The binder covered a largely helical surface of a zinc-finger domain-containing protein from Candidatus Schekmanbacteria. That surface combined a hydrophobic strip, the loop following it and a rim of charged side chains. All structures and binding effects here are model predictions, and none was measured.

Target sequence: MMKCAEIRKLFSDFIENQTSEYDMKAVTVHIRRCMKCKEDLEKFKRTVGLIKSVGFIKPSKKFLKNLESKISSMISE

Starting binder, an 89-residue minibinder: QSAEEIIENAIKEADEKFEYLEENGKYSPEDERKVLEEAFIKMLKKLKIVLGVDYDLMEKALKKVAKDEGYNEEVLSVLKKAIDKLKSQ

The two are predicted to dock like this:
Amino acid sequence: MMKCAEIRKLFSDFIENQTSEYDMKAVTVHIRRCMKCKEDLEKFKRTVGLIKSVGFIKPSKKFLKNLESKISSMISE
Amino acid sequence: QSAEEIIENAIKEADEKFEYLEENGKYSPEDERKVLEEAFIKMLKKLKIVLGVDYDLMEKALKKVAKDEGYNEEVLSVLKKAIDKLKSQ
Repeated sequence: MMKCAEIRKLFSDFIENQTSEYDMKAVTVHIRRCMKCKEDLEKFKRTVGLIKSVGFIKPSKKFLKNLESKISSMISE
Repeated sequence: QSAEEIIENAIKEADEKFEYLEENGKYSPEDERKVLEEAFIKMLKKLKIVLGVDYDLMEKALKKVAKDEGYNEEVLSVLKKAIDKLKSQ
């Protein structure tokens, strides 16, 4: 029987339907018996959606351009 | 304070600090990482309370979004460091 921690590691692949059939069934069965993991899955989905809709902290455009330039220079040498 | 506002404010505060570093011409990659790390730590503390998610679950959500949106490894490295600090407190 998979532990809650192991089930939670599958959440990302599970919501994309990218787990094995075994893991898909394991998550489905587990969340029927474990209210905490069911709630965690719903919170995971909500958190992912929230960050995608609002945005994510990023370095400045100027700093990113400087970083990209340094990487390109290193490769071409 | 809503979860949306927490994220928006964190982005705004980080952008203001990045602008300050750029305008003063006295920044380094380490200064950028420090700004990102501090912004992540502040945001994550507030989101944990409002969303009722632990730091492990929040890290997984942020990593998924970063992967889906194609964020670079430097940002992911800083995120991991921020999460590790929060778990050790």

The binder's first two helices met target L50, V54 and the loop from G55 to S60. Its third helix lay along target F11, F44, T47, V48 and I51. This design was the initial template, meaning the best design so far, from which each variant was made and against which it was judged.

The binder was changed by E4→P and Y71→F. What followed for predicted binding was severe impairment. E4, in the first helix, had rested against target L50 and V54, and loop residue Y71 against target F56 and K58. The variant could not be placed reliably on the target. Proline may have disturbed the helix, or the tyrosine hydroxyl may have mattered, but the pair did not separate these possibilities.

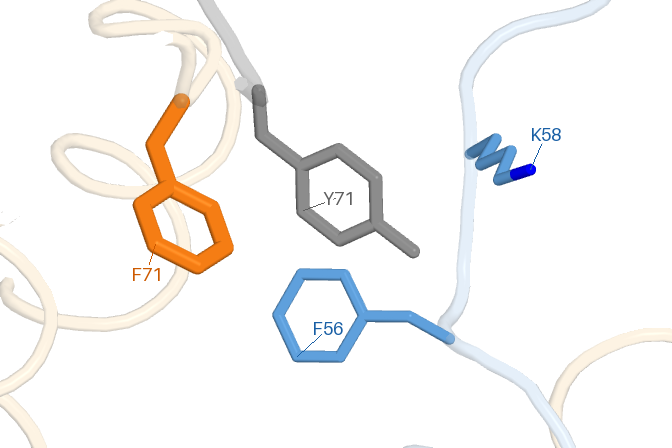
Y71→F near target F56 and K58, laid onto the earlier pose, with the old side chain gray, the new one orange and target residues blue. Each close-up shows one of several predicted models, with close polar atoms joined by dashes; the discussion ignores those that don't recur across predictions.

D15→E with I83→L on the target: a probable wash. The longer acid in the first helix traded a faint touch on target K58 for one on target P59, while position 83 in the fourth helix had no lasting contact either way. The pose shifted, but these conservative edits at or beyond the interface's edge were not kept.

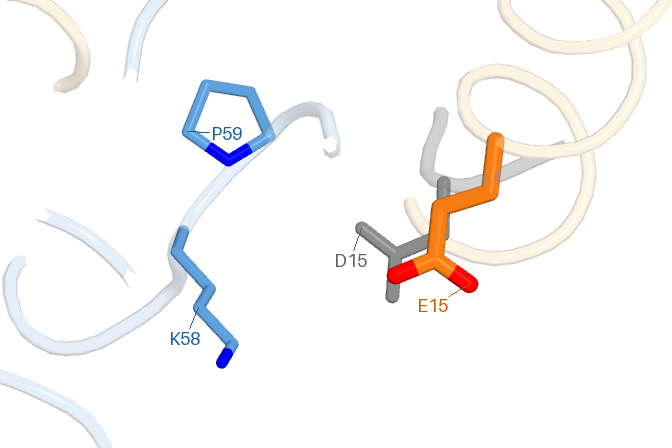
D15→E beside target K58 and P59.

The variant with A3→M and L62→A showed a large loss in predicted affinity. A3 had sat against target L50, and L62, in the third helix, against target I51 and F56. No dependable binding geometry emerged. Methionine may have crowded a small site, and alanine probably left a gap in the hydrophobic packing.

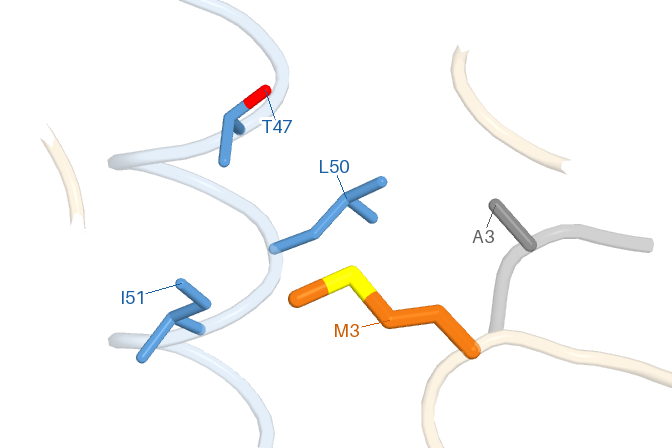
A3→M with target T47, L50 and I51.

With L62→A and D68→I in place, the binder was predicted to hold the target more loosely. A62 only grazed target I51 and no longer reached F56. In the loop after the third helix, isoleucine gave up D68's salt bridge to target K52, although it also removed a negative charge near target E16. The pose shifted, and binder L57 slipped off target F11 and D40. Lost packing and lost charge pairing could both have contributed.

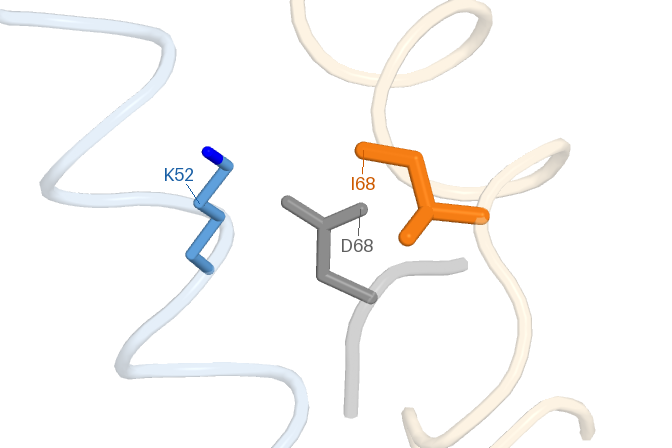
D68→I beside target K52, with the old binder laid onto the new pose.

With I11→L and D56→G, the modelled complex seemed about as tightly bound. I11, in the first helix, had covered target G55, F56 and I57, whereas leucine kept only I57. Glycine in the third helix lost a marginal contact with target R8. In the shifted pose, new contacts such as binder F40 with target V54 may have offset the losses. The template stayed unchanged.

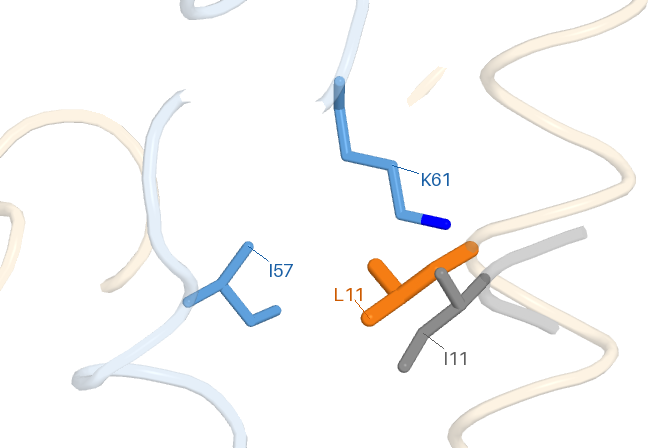
I11→L with target I57 and K61, the old binder laid onto the new pose.

The edits K64→W and D68→V brought a severe impairment of predicted binding, with no trustworthy pose. K64, in the third helix, had stretched across target S12, I15, E16, F44 and V48 and formed a salt bridge with E16. Tryptophan was plausibly too bulky for that space, and valine could not reproduce D68's pairing with target K52.

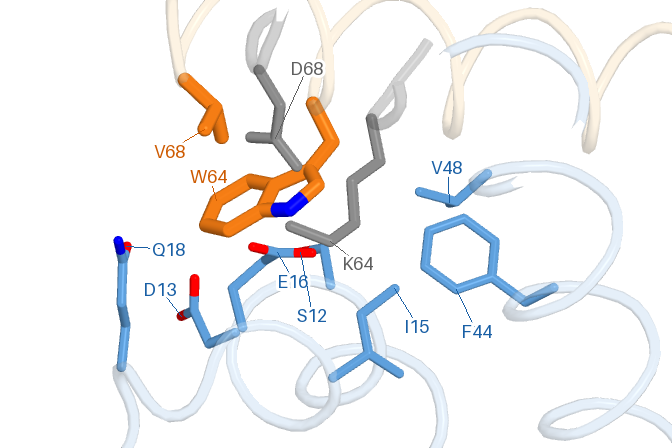
K64→W and D68→V with target S12, I15, E16, F44 and V48.

L57→N with L62→M on the target: a probable large impairment. Both leucines belonged to the third helix, L57 meeting target F11, D40 and F44, and L62 meeting target I51 and F56. The variant's placement was left uncertain. Polar asparagine is a poor partner for phenylalanine rings and seemed the likelier cause, though flexible methionine may also have fitted badly.

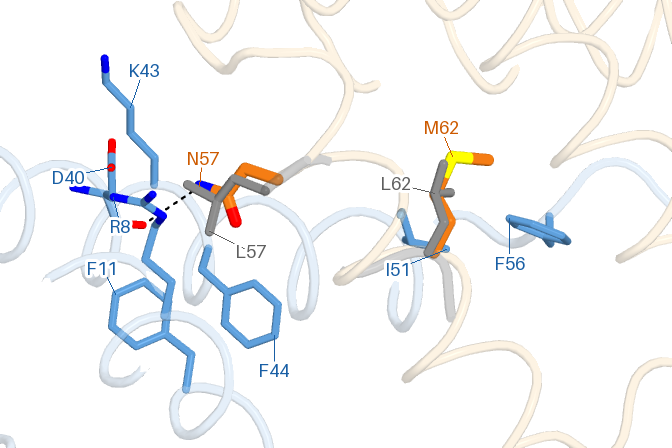
L57→N and L62→M with target F11, D40, F44, I51 and F56.

The variant with E32→L and Y71→E showed essentially no change in predicted affinity and was set aside. In the second helix, leucine exchanged E32's hydrogen bond to the backbone of target S60 for wider contact with target F63, N66 and L67. E71 kept target F56 but lost K58. The gains and losses may have cancelled. Since the complex survived without tyrosine at 71, proline became the stronger suspect in the earlier E4→P pair.

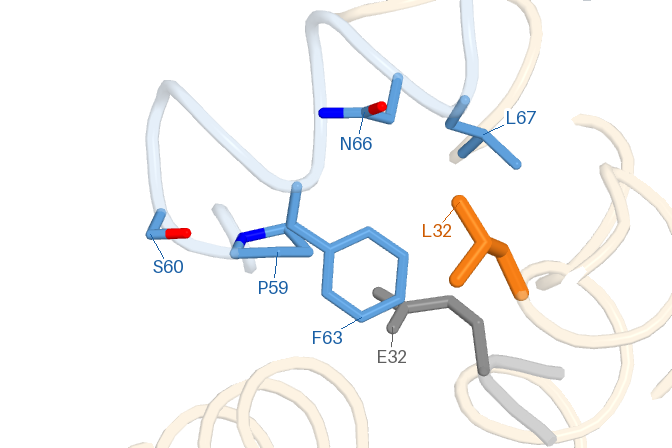
E32→L with target S60, F63, N66 and L67.

Once E8→V and A61→Y were introduced, the binder was predicted to bind far more loosely, and it found no convincing position. E8, in the first helix, had touched target V54. A61 had tucked the third helix against target F44 and T47, where a tyrosine ring probably lacked room, although the valine's share was unknown.

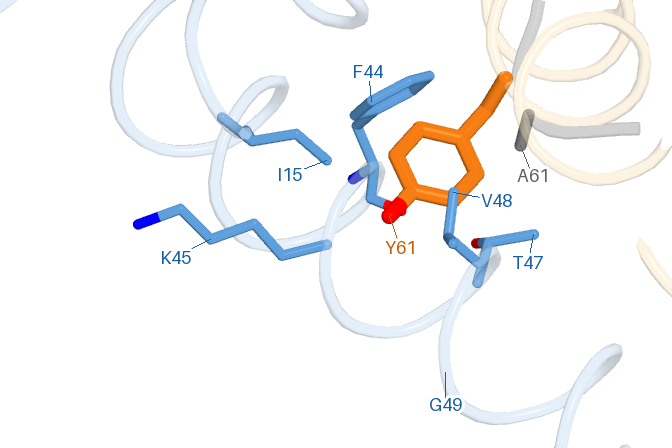
A61→Y near target F44, T47 and V48, laid onto the earlier pose.

With P29→F and L51→V, the modelled complex seemed just about as tightly bound. These edits lay at opposite ends of the second helix. F29 reached target L67 and K70, where proline had only brushed target F63. The shorter V51 reduced leucine's packing with target T47 and L50 to glancing contact. The pose moved, apparently trading one patch for another, and neither edit was retained.

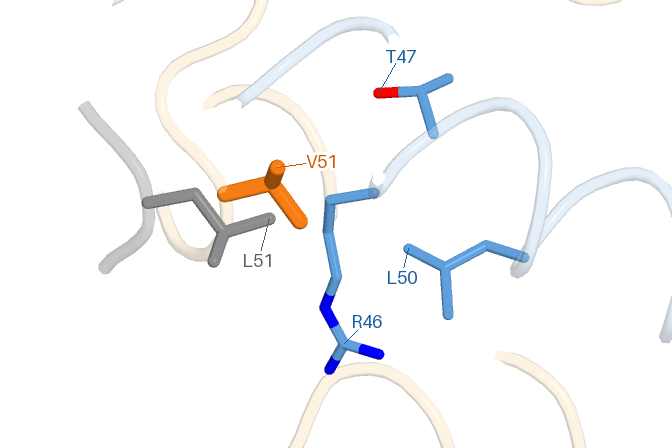
L51→V with target R46, T47 and L50.

The binder was changed by L51→G and L62→D, and predicted binding was severely impaired. No reliable complex was obtained. Glycine removed the side chain that had met target T47 and L50, while aspartate put a charge where leucine had met target I51 and F56. Stripping water from a charge on such an oily surface is costly, so either edit could have done harm.

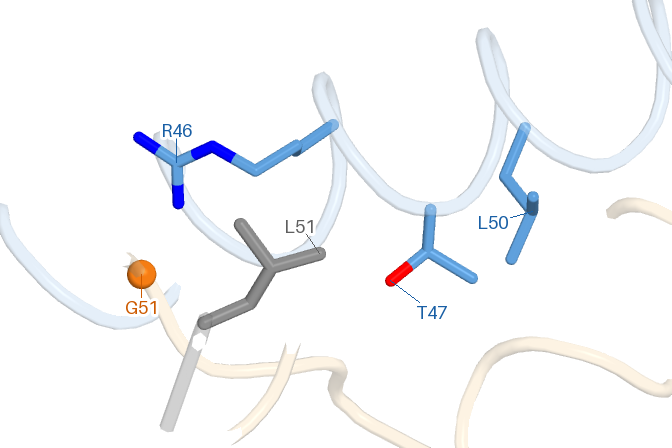
L51→G with target R46, T47 and L50.

A61→F with D68→E on the target: a probable large impairment, leaving the pose unresolved. Glutamate preserved the negative charge that had paired with target K52, albeit on a longer arm. Phenylalanine again put a ring where alanine had fitted against target F44 and T47. Together with the tyrosine result, this suggested a size limit at binder position 61, though neither ring was tested alone.

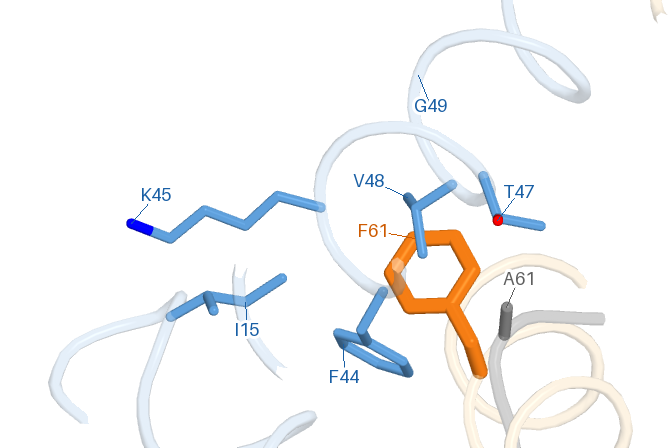
A61→F near target F44, T47 and V48, laid onto the earlier pose.

The variant with A39→I and N72→R showed a large loss in predicted affinity and had no credible docking position. A39, in the second helix, had only skimmed target I57, and loop residue N72 had skimmed target L64 and L67. Such slight contacts did not explain the result. The larger side chains may have disrupted the binder's own packing.

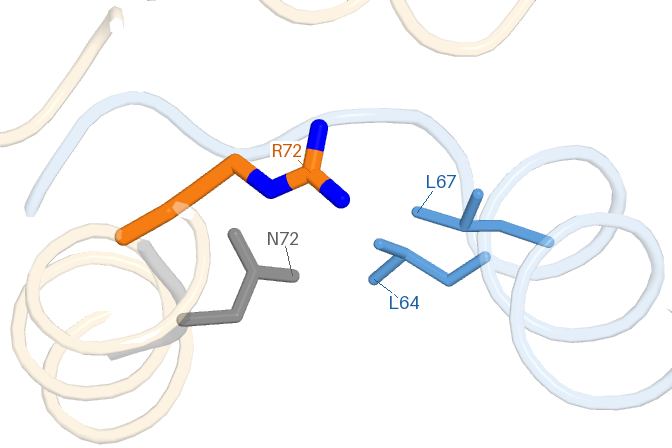
N72→R near target L64 and L67, laid onto the earlier pose.

With L62→I and K64→L in the third helix, the binder was predicted to hold the target more tightly. I62 maintained contact with target I51 and F56. Binder L64 covered the same target residues as lysine had, including I15, F44 and V48. It gave up the salt bridge to target E16 but also removed a positive charge near target K52. Binder A61 gained contact with target V48, while binder K60 left target R8 and K9. A moderately sized nonpolar residue plausibly suited this patch better than lysine or tryptophan, although the credit could not be divided between the edits. This variant became the template.

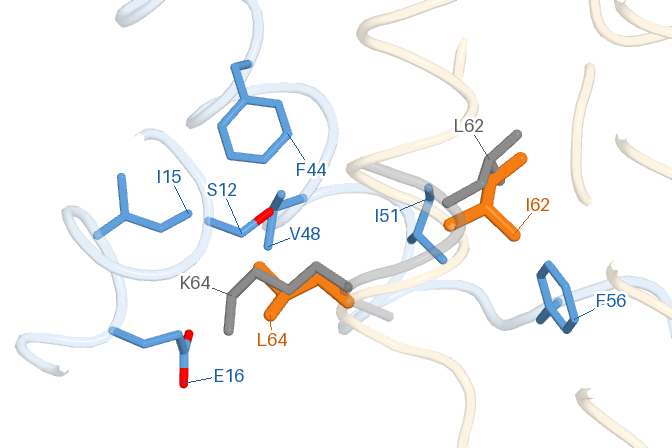
K64→L and L62→I with target I15, E16, F44, V48, I51 and F56.

With P29→L and L36→I, the modelled complex seemed about as tightly bound as the new template, which was kept. Both edits were in the second helix. L29 spread over target F63, N66, L67 and K70, while I36 held target I57 but lost P59. As with phenylalanine at 29, more contact at this edge brought no evident net benefit.

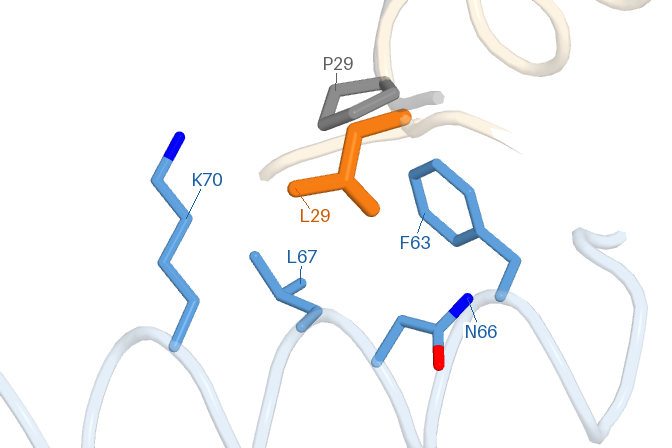
P29→L with target F63, N66, L67 and K70.

The edits Y27→V and L47→V had no net effect on predicted binding and were dropped. Loop residue Y27 had leaned on target F63 and hydrogen-bonded to its backbone, and valine did neither. Position 47, in the second helix, stayed out of steady contact. Binder E22 lost its salt bridge to target K62, but binder R33 reached target F63, and binder A14 and A39 reached target I57, perhaps compensating.

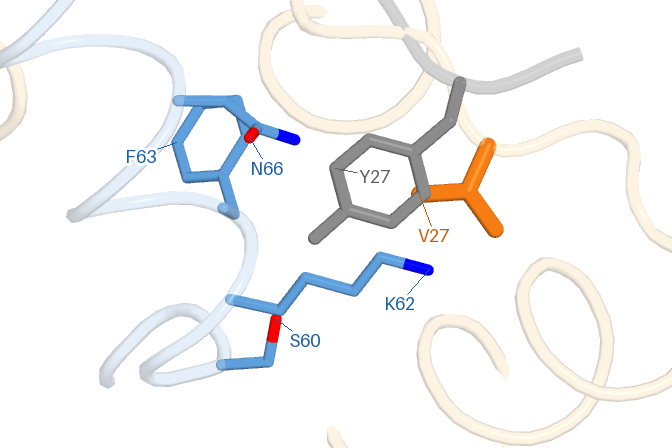
Y27→V with target S60, K62, F63 and N66.

Y27→L with P29→M on the target: a probable wash. L27 lost the tyrosine's packing and hydrogen bond with target F63 and lay against target K62 instead, while M29 took up contact with F63. This corner appeared to accept several arrangements, and the template was again unchanged.

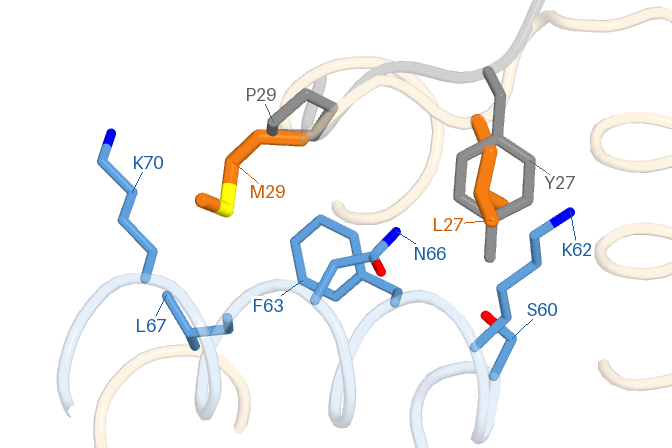
Y27→L and P29→M with target K62, F63, N66 and L67.

The variant with I49→K and M58→Q showed a gain in predicted affinity and became the template. Position 49, in the second helix, had no steady target contact before or after. Glutamine in the third helix lost methionine's faint touch on target T47. Elsewhere, binder A3 left target L50 and binder I62 left target I51. The contacts therefore did not explain the gain. Replacing two hydrophobic residues with polar ones may have helped the binder's own fold or surface.

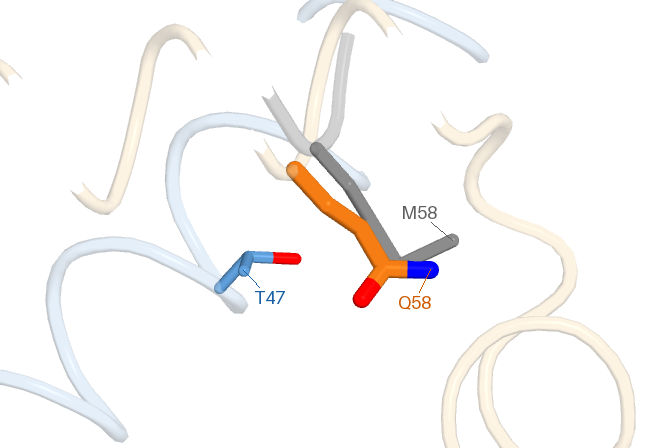
M58→Q beside target T47.

That variant was the best overall, carrying I49→K, M58→Q, L62→I and K64→L. It was predicted to bind far better than the starting design, with a confidently modelled interface.

Final binder: QSAEEIIENAIKEADEKFEYLEENGKYSPEDERKVLEEAFIKMLKKLKKVLGVDYDLQEKAIKLVAKDEGYNEEVLSVLKKAIDKLKSQ

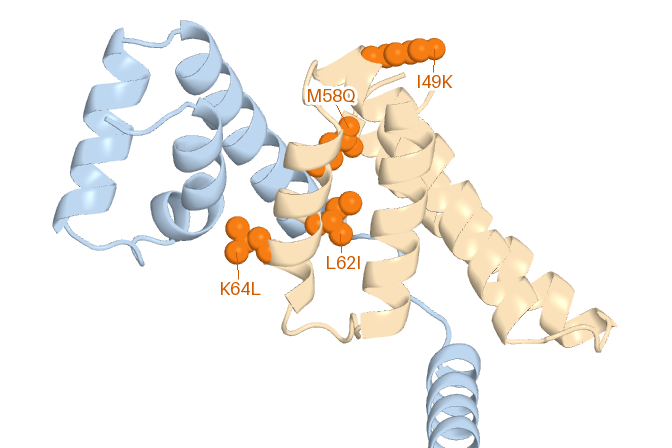
The whole final complex, with the target pale blue, the binder pale orange and side chains that differ from the start as orange spheres.

The predictions favored a binder whose third helix fitted closely along the target's hydrophobic strip. Binder L57 covered target F11 and F44, a small A61 sat against F44, T47 and V48, L64 met I15 and V48, and V65 met I51 and F56. Position 62 did best with leucine or isoleucine, although its direct contact had faded in the final design. Binder E4, I7 and L51 covered target L50, while binder I11, F40, M43 and Y71 gathered around target I57.

Polar contacts lined the rim, with binder D54 paired to target R8, E22 to target K62 and E32 to target S60. Variants with edits at binder positions 27, 29 and 32 changed predicted binding little, and polar residues were favored as a pair at 49 and 58, outside the contact surface.

Because every edit came with a partner, the cautions remain inferences. The predictions argued against aromatic bulk at binder positions 61 and 64, a polar residue at 57, alanine or a charge at 62, and proline at 4. Every variant that replaced D68 also fared worse, as did the one that enlarged both A39 and N72.